Client: The target is a Fido domain-containing protein from Archaea: MRDPRIEYTGSGEYPIKKYELEKLIEYTPRRDSLEIAAYYLKNIILLQAFPDGNHRTALYAVELFLKKNGYSFNYTPEESYEFRKELYSRRLRQYKTYEERPVSVLKEDDNQVFSFCFEFVRSHAG

The starting minibinder is: VSRRRRDDDDDDEDLERTIDRLSAQVDDLSDAAERAYARGDIRRASRLNARRIERFLELFMAFIRRRR

Predicted complex (target, then binder):
Amino acid sequence: MRDPRIEYTGSGEYPIKKYELEKLIEYTPRRDSLEIAAYYLKNIILLQAFPDGNHRTALYAVELFLKKNGYSFNYTPEESYEFRKELYSRRLRQYKTYEERPVSVLKEDDNQVFSFCFEFVRSHAG
Amino acid sequence: VSRRRRDDDDDDEDLERTIDRLSAQVDDLSDAAERAYARGDIRRASRLNARRIERFLELFMAFIRRRR
Repeated sequence: MRDPRIEYTGSGEYPIKKYELEKLIEYTPRRDSLEIAAYYLKNIILLQAFPDGNHRTALYAVELFLKKNGYSFNYTPEESYEFRKELYSRRLRQYKTYEERPVSVLKEDDNQVFSFCFEFVRSHAG
Repeated sequence: VSRRRRDDDDDDEDLERTIDRLSAQVDDLSDAAERAYARGDIRRASRLNARRIERFLELFMAFIRRRR
């Protein structure tokens, strides 16, 4: 259950509820698997609370999705930490509170966040 | 292996029941974790959160399957 690549420090996180997850899936872009994985990476993190468990959950979801689509997804604990740190910085500029997230977060309106997630997926998918 | 030949309608019903079960489990674990935090039982809250994440990932993959 524990993944040494991902530090697990969050508490009080509130996971995405069924409605938000349904919308996440409904809005899945009609793109290739790596672009779709980046969409999930970005939006699972953006739809959850700020605590560290959000990025771990998103990275695992992407790993499962990519495996189903014929890709491995490999990164070190250090790479995961650096990804989380940089993504958190970019995310904070856009959102001040995460107690409730409107589904509109699922729409791309910050190409920098998506592009960062896509580069991480592309660089670590095999 | 034996499930490859099941009726599509039966598979859809099984998947919807799985989604409903997982969704309820995620909600229940969230509520339980909040109660544990409110009591100051941080170790229990952490265990409940770990289980919540596991169920969320199962729910996510169930939704991916349903999309097809």

Consultant: Every structure and every effect on binding here is a computed prediction, not a measurement.

Client: The first step is S30I with R52N. Binder S30, on helix 1, grazes target P15, and R52, on helix 2, rests against target Y14. Does the pair reduce affinity?

Consultant: Yes, it is predicted to. Both new side chains meet target I16, and I30 also reaches K18. But the binder shifts, and its L59 and F63 leave target L21, which may cost more than the new packing earns.

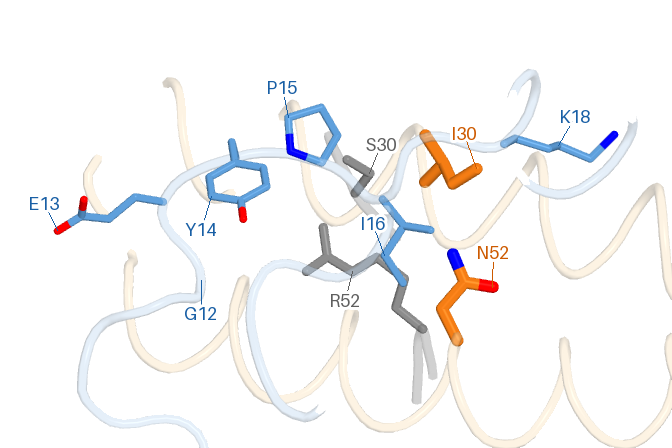
R52N and S30I near target Y14, P15, I16 and K18, with old side chains gray, new ones orange and target residues blue. Here and below, any dashes link polar atoms that lie close in one sampled model; only those that persist from model to model count as bonds in the text.

Client: Summarise the consequence of R52G with F60V. Besides R52's contact, this changes a helix 2 ring nestled among target L21, L24, I25, Y40 and A61.

Consultant: Greatly reduced predicted binding, with no reliable placement of the binder. Valine probably underfills that hydrophobic pocket, though glycine could also loosen the helix.

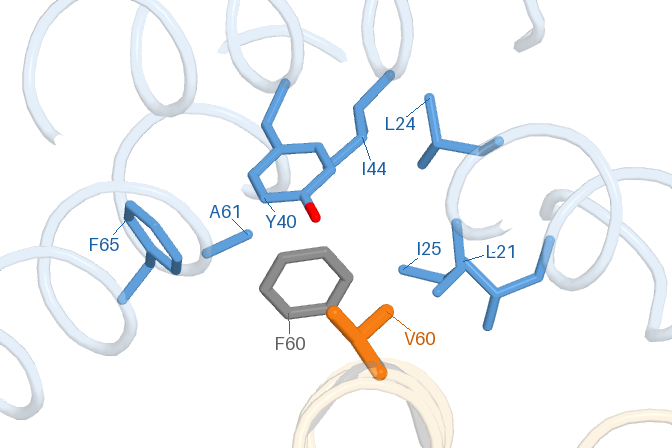
F60V, overlaid on the earlier pose, among target L21, I25, Y40 and A61.

Client: What would you expect from R52P with F56Y? Binder F56, also on helix 2, lies against target I16, L21 and T57.

Consultant: Probably much weaker binding, and the binder's position becomes uncertain. Proline tends to break helices, while tyrosine brings a hydroxyl into greasy surroundings. Either could be responsible.

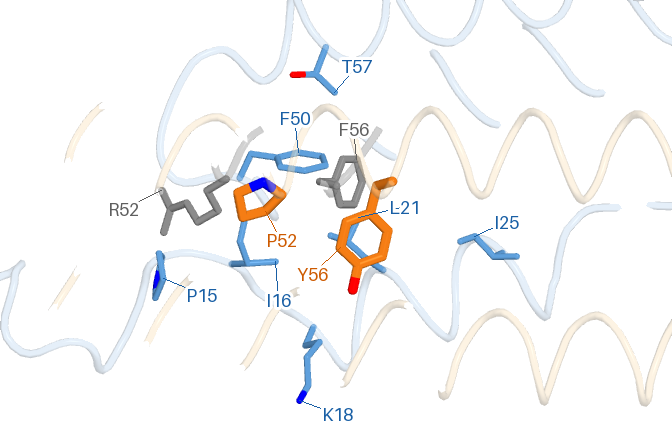
F56Y and R52P near target I16, L21, F50 and T57.

Client: Does F56M with R66I weaken the interaction? Binder R66, near the end of helix 2, forms a salt bridge with target E22.

Consultant: Yes, sharply in the prediction, which yields no dependable complex. Methionine lacks the flat ring and isoleucine cannot pair with an acid, so both contacts may suffer.

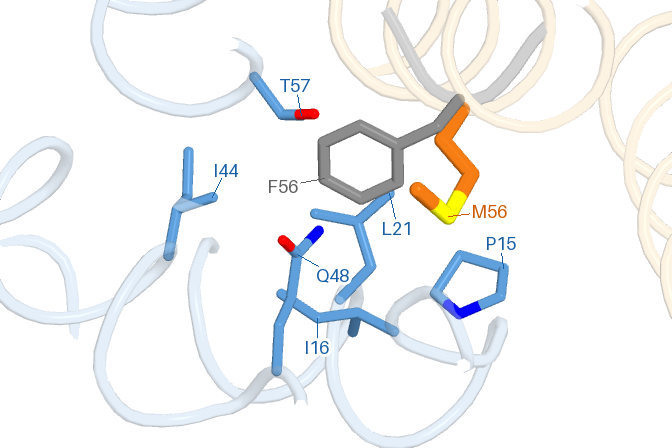
F56M, overlaid on the earlier pose, near target I16, L21 and T57.

Client: What do V26K, E34R, L57E and L59K do to affinity? On helix 1, V26 brushes target I16 and E34 has no lasting contact. On helix 2, L57 meets target T57, Y60 and A61, and L59 meets target L21.

Consultant: They reduce predicted affinity greatly, leaving no trustworthy pose. Placing charges against largely nonpolar surface is a plausible cause.

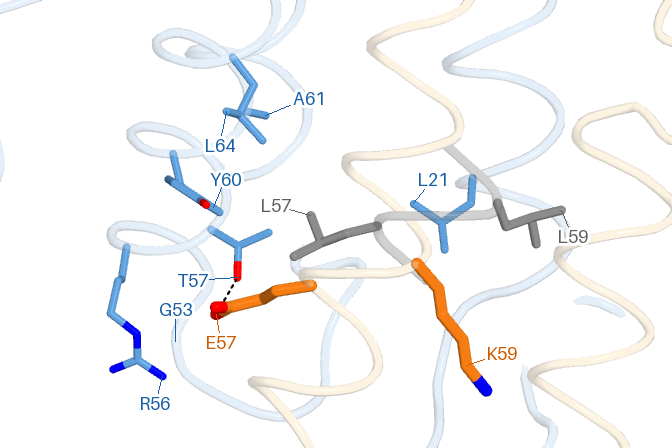
L57E and L59K near target L21, T57, Y60 and A61.

Client: Is binding gained or reduced with S23G and F63Y? Binder S23, on helix 1, touches target K18, and F63, on helix 2, touches target K18, L21, E22 and I25.

Consultant: Gained, by a large predicted margin, making this the best design so far. Y63 keeps target L21, E22 and I25, and its hydroxyl may suit the acidic edge of that patch. G23 only skims target K18, while binder V26 and D27 now reach target K17, and D27 hydrogen-bonds to K18's backbone. Glycine may let helix 1 settle closer, but the credit is shared.

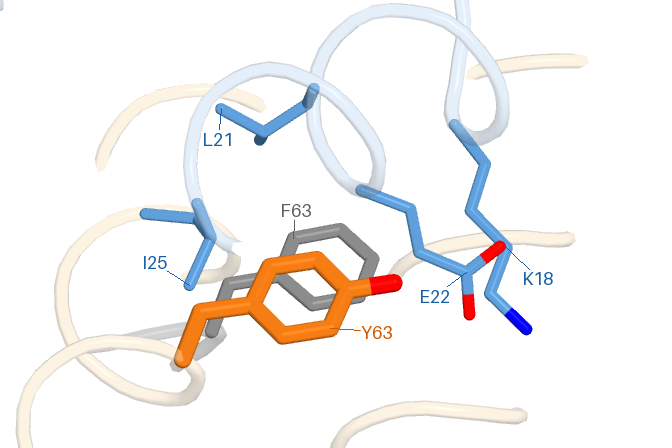
F63Y beside target K18, L21, E22 and I25.

Client: On that new background, do D10L and I53M reduce affinity? Binder D10, on helix 1, has no regular partner, and I53, on helix 2, contacts target T57.

Consultant: No, predicted affinity stays about the same, so neither is kept. L10 remains unengaged, and the longer M53 adds target F50 without evident benefit.

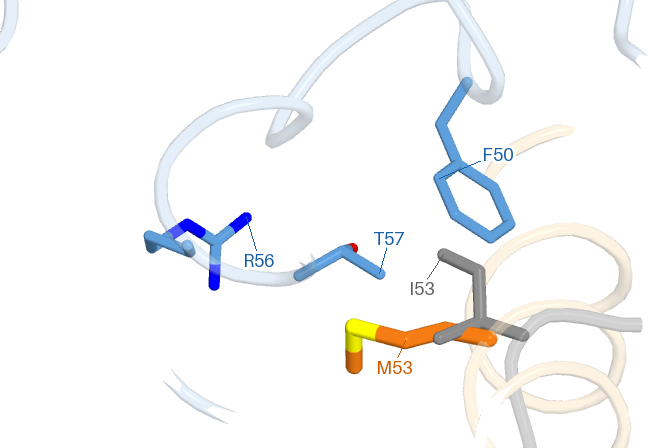
I53M near target F50, R56 and T57.

Client: Summarise the effect of S30A, L57I, I64F and R65L. Binder S30 now meets target K17, and L57 meets Y60 and A61. Late in helix 2, I64 sits against target Y40, F65 and K68, while R65 grazes K68.

Consultant: Much reduced binding is predicted, with no convincing arrangement of the complex. A bulky ring at binder position 64 might crowd the target's aromatics, but the other substitutions could contribute.

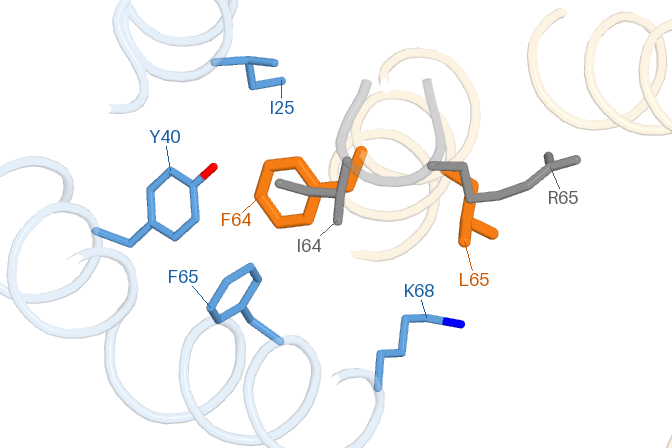
I64F and R65L near target I25, Y40, F65 and K68.

Client: What should I expect from I19L with R67L? Binder I19, on helix 1, brushes target K18, and R67, at the tip of helix 2, lies along target I25 and T28.

Consultant: Probably far weaker binding. L19 has no consistent contact, and L67 only skims target T28 and Y40. The binder moves, and its F60 leaves target L21. Arginine's reach may help hold this end in place.

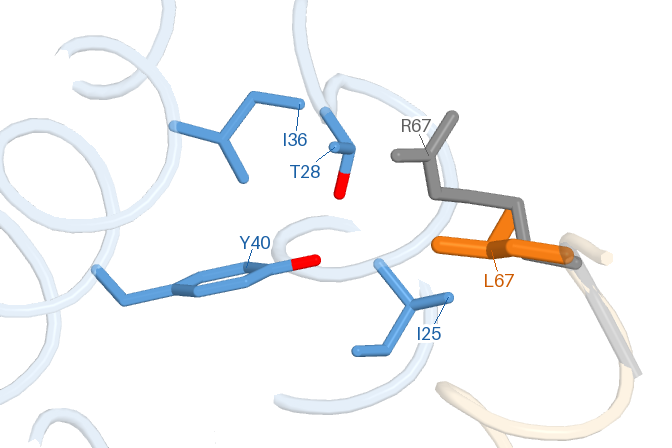
R67L near target I25, T28 and Y40.

Client: Do D20R, Y37P, S46A and N49D weaken the interaction? On helix 1, D20 forms a salt bridge with target K18 and Y37 touches target S11. Binder S46 and N49, on helix 2, have no steady partners.

Consultant: Yes, the predicted interaction is much weaker. R20, P37 and A46 hold no contacts, and the binder shifts. D49 pairs with target R56, but that apparently cannot offset losing the K18 bridge and possibly distorting helix 1 with proline.

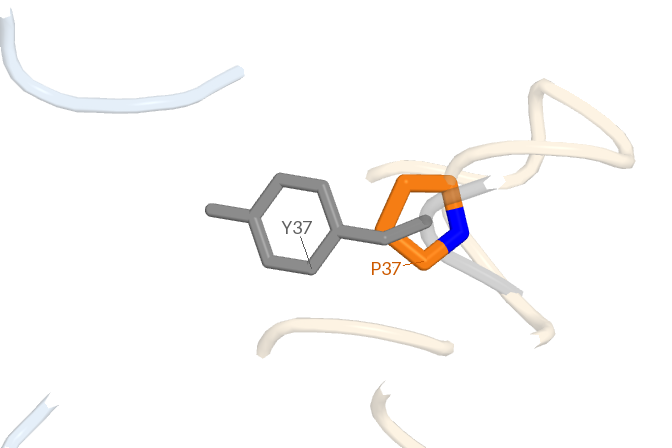
Y37P, with the old binder overlaid on the new pose and no target residue close enough to draw.

Client: What does D20R with R52Q do to affinity? Binder D20 has that bridge to target K18, and R52 now just brushes target P15 and I16.

Consultant: It reduces predicted affinity. Q52 hydrogen-bonds to target I16's backbone and meets F50, but R20 again finds no partner. Replacing an acid with a positive charge near a lysine is the likelier problem.

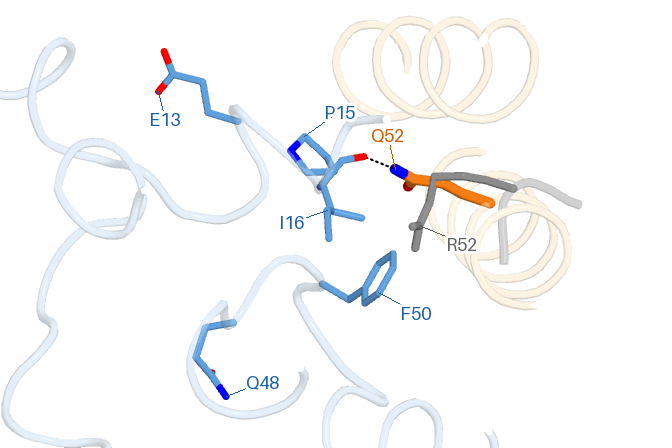
R52Q near target P15, I16 and F50.

Client: Is binding gained or reduced with F56L and Y63F? Binder F56 contacts target I16, L21, I44 and T57, and Y63 contacts target L21, E22 and I25.

Consultant: Reduced, heavily, in a prediction that cannot settle on a pose. The starting design docks with F63, so I suspect leucine fills the site at position 56 poorly, though losing the hydroxyl may also matter.

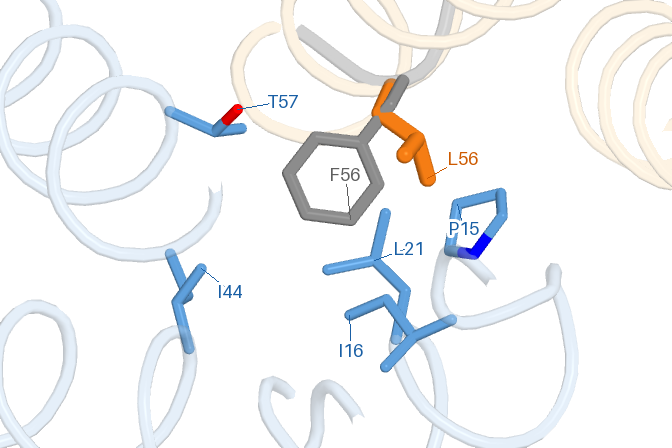
F56L, overlaid on the earlier pose, near target I16, L21, I44 and T57.

Client: Do E34P and F56Y reduce affinity? Binder E34 is still unpartnered, and F56 has those same contacts.

Consultant: Yes, a large drop is predicted. P34 meets target E13, while Y56 trades target I44 and T57 for F50. The binder shifts, and its D27 replaces D20 as the partner of target K18. The hydroxyl may fit badly, or proline may bend helix 1.

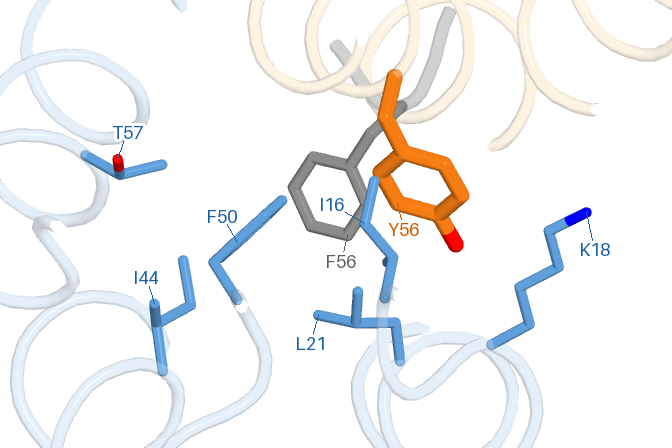
F56Y among target I16, L21, I44, F50 and T57.

Client: Summarise the consequence of I19D with R52F. Binder I19 lightly touches target K18, as R52 does target P15 and I16.

Consultant: Strongly reduced predicted binding, without a credible pose. Such light contacts don't explain so large a loss.

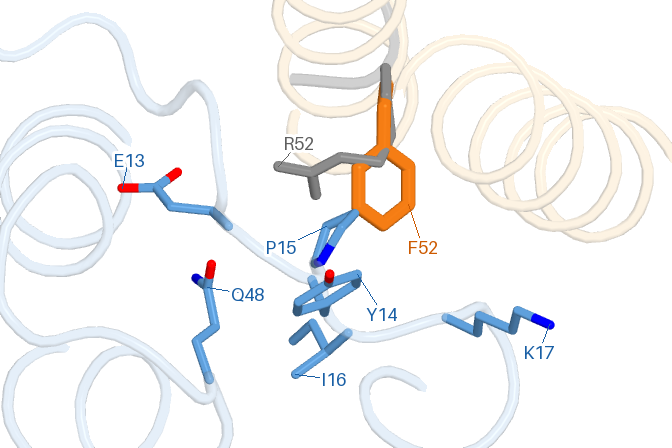
R52F, overlaid on the earlier pose, near target Y14, P15 and I16.

Client: What would you expect from I53M with L57G? Binder I53 contacts target T57, and L57 contacts target Y60 and A61.

Consultant: Probably stronger binding, and this becomes the best design so far. M53 spreads across target R56, T57 and Y60, while G57 just grazes target Y60 and L64. The binder moves away from target K17, bringing V26 to target F50, E34 to P51, and R52 to the backbone of D52. Since I53M gives no gain alongside D10L, removing the leucine may make room for this fit.

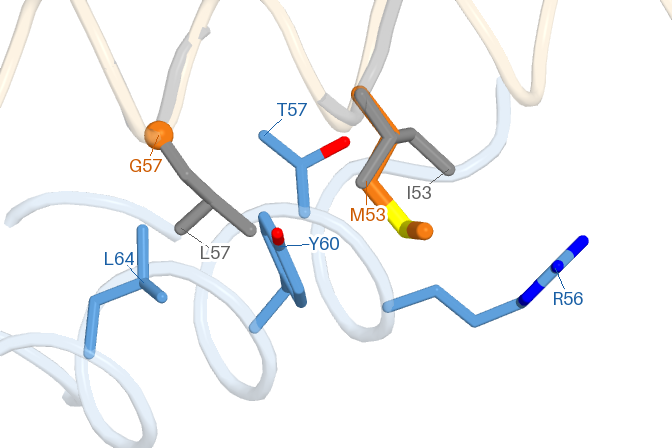
I53M and L57G near target R56, T57, Y60 and L64, with the old binder overlaid on the new pose.

Client: Building on that design, do D20K and I64S weaken the interaction? Binder D20 now only grazes target K18, and I64 rests on target Y40.

Consultant: Yes, severely according to the prediction, and the docking becomes unreliable. Lysine may repel target K18, and small, polar serine probably covers Y40 poorly.

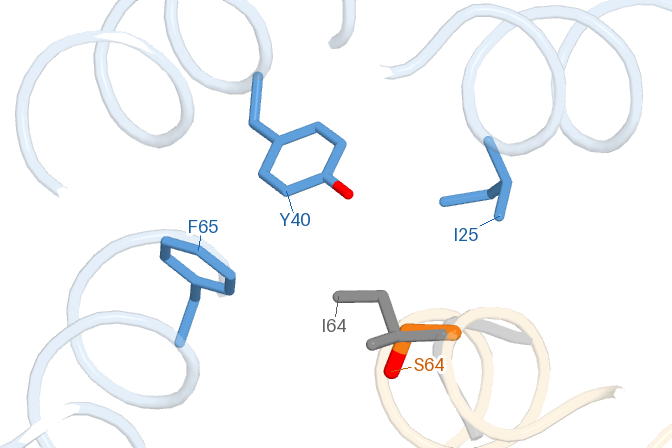
I64S, overlaid on the earlier pose, near target I25, Y40 and F65.

Client: What do R66K and R67I do to affinity? Binder R66 pairs with target E22, while R67 lies against target I25 and T28 and hydrogen-bonds to their backbone.

Consultant: They reduce it greatly in the prediction, with no secure pose. Lysine keeps the charge, but isoleucine's side chain cannot donate hydrogen bonds, so R67I is the stronger suspect.

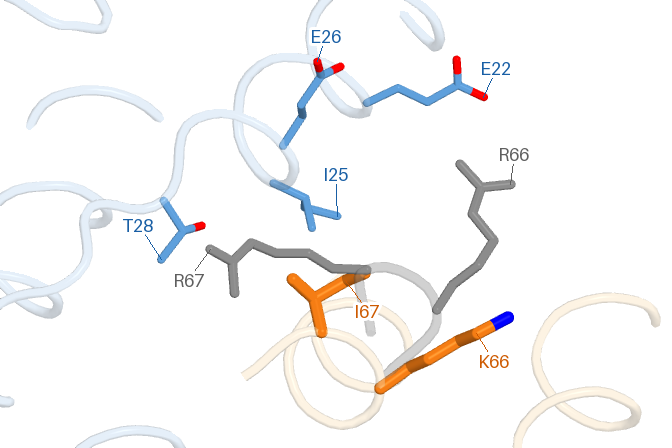
R67I and R66K near target E22, I25, E26 and T28.

Client: Is binding gained or reduced with D27A, N49K, E54R and E58R? Binder D27 hydrogen-bonds to target I16's backbone and N49 is unpartnered. On helix 2, E54 skims target Y60 and E58 skims target L64.

Consultant: Gained, in the prediction, so these are kept. K49 and the existing R52 both form salt bridges with target D52. R54 lies against target Y60, while A27 merely brushes target P15 and R58 brushes L64. Positive charge around that aspartate plausibly helps, though no substitution is isolated.

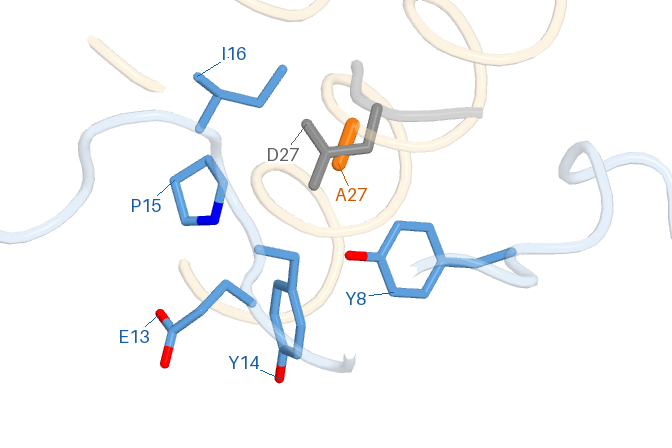
D27A near target Y14, P15 and I16.

Client: Which design comes out best overall?

Consultant: That last one, with a confidently modelled interface and far better predicted binding than the start. It carries S23G, D27A, N49K, I53M, E54R, L57G, E58R and F63Y: VSRRRRDDDDDDEDLERTIDRLGAQVADLSDAAERAYARGDIRRASRLKARRMRRFGRLFMAYIRRRR

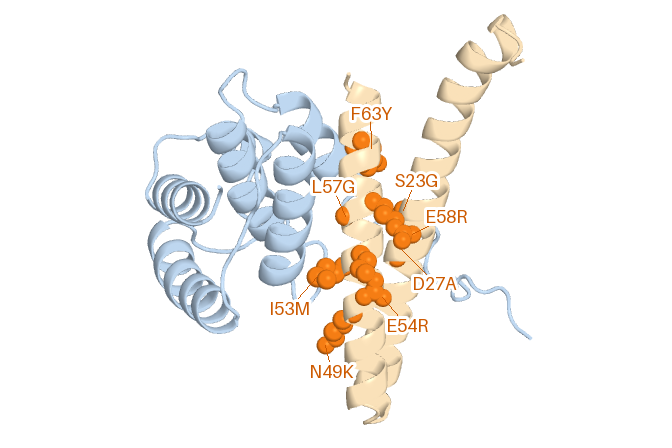
The final complex, with the target pale blue, the binder pale orange and side chains that differ from the start as orange spheres.

Client: What does this target want from a binder?

Consultant: The predictions favor a hydrophobic face on helix 2. Binder F56 and F60 cover the surface around target L21, I25, Y40, I44 and F50, supported by L59, M61 and I64. Tyrosine suits binder position 63, where it packs and, in the final design, hydrogen-bonds to target E22. Methionine at 53 works with glycine at 57.

Around that core, they favor complementary polar groups: binder K49 and R52 for target D52, D20 for target K18, R66 for target E22, and R67 for the backbone of target I25.

They disfavor replacing either core phenylalanine, adding charges to the hydrophobic face, putting proline in the helices, placing a positive charge at binder position 20, or swapping R67 for a hydrophobic residue. Every step combines substitutions, so each single-position preference remains an inference.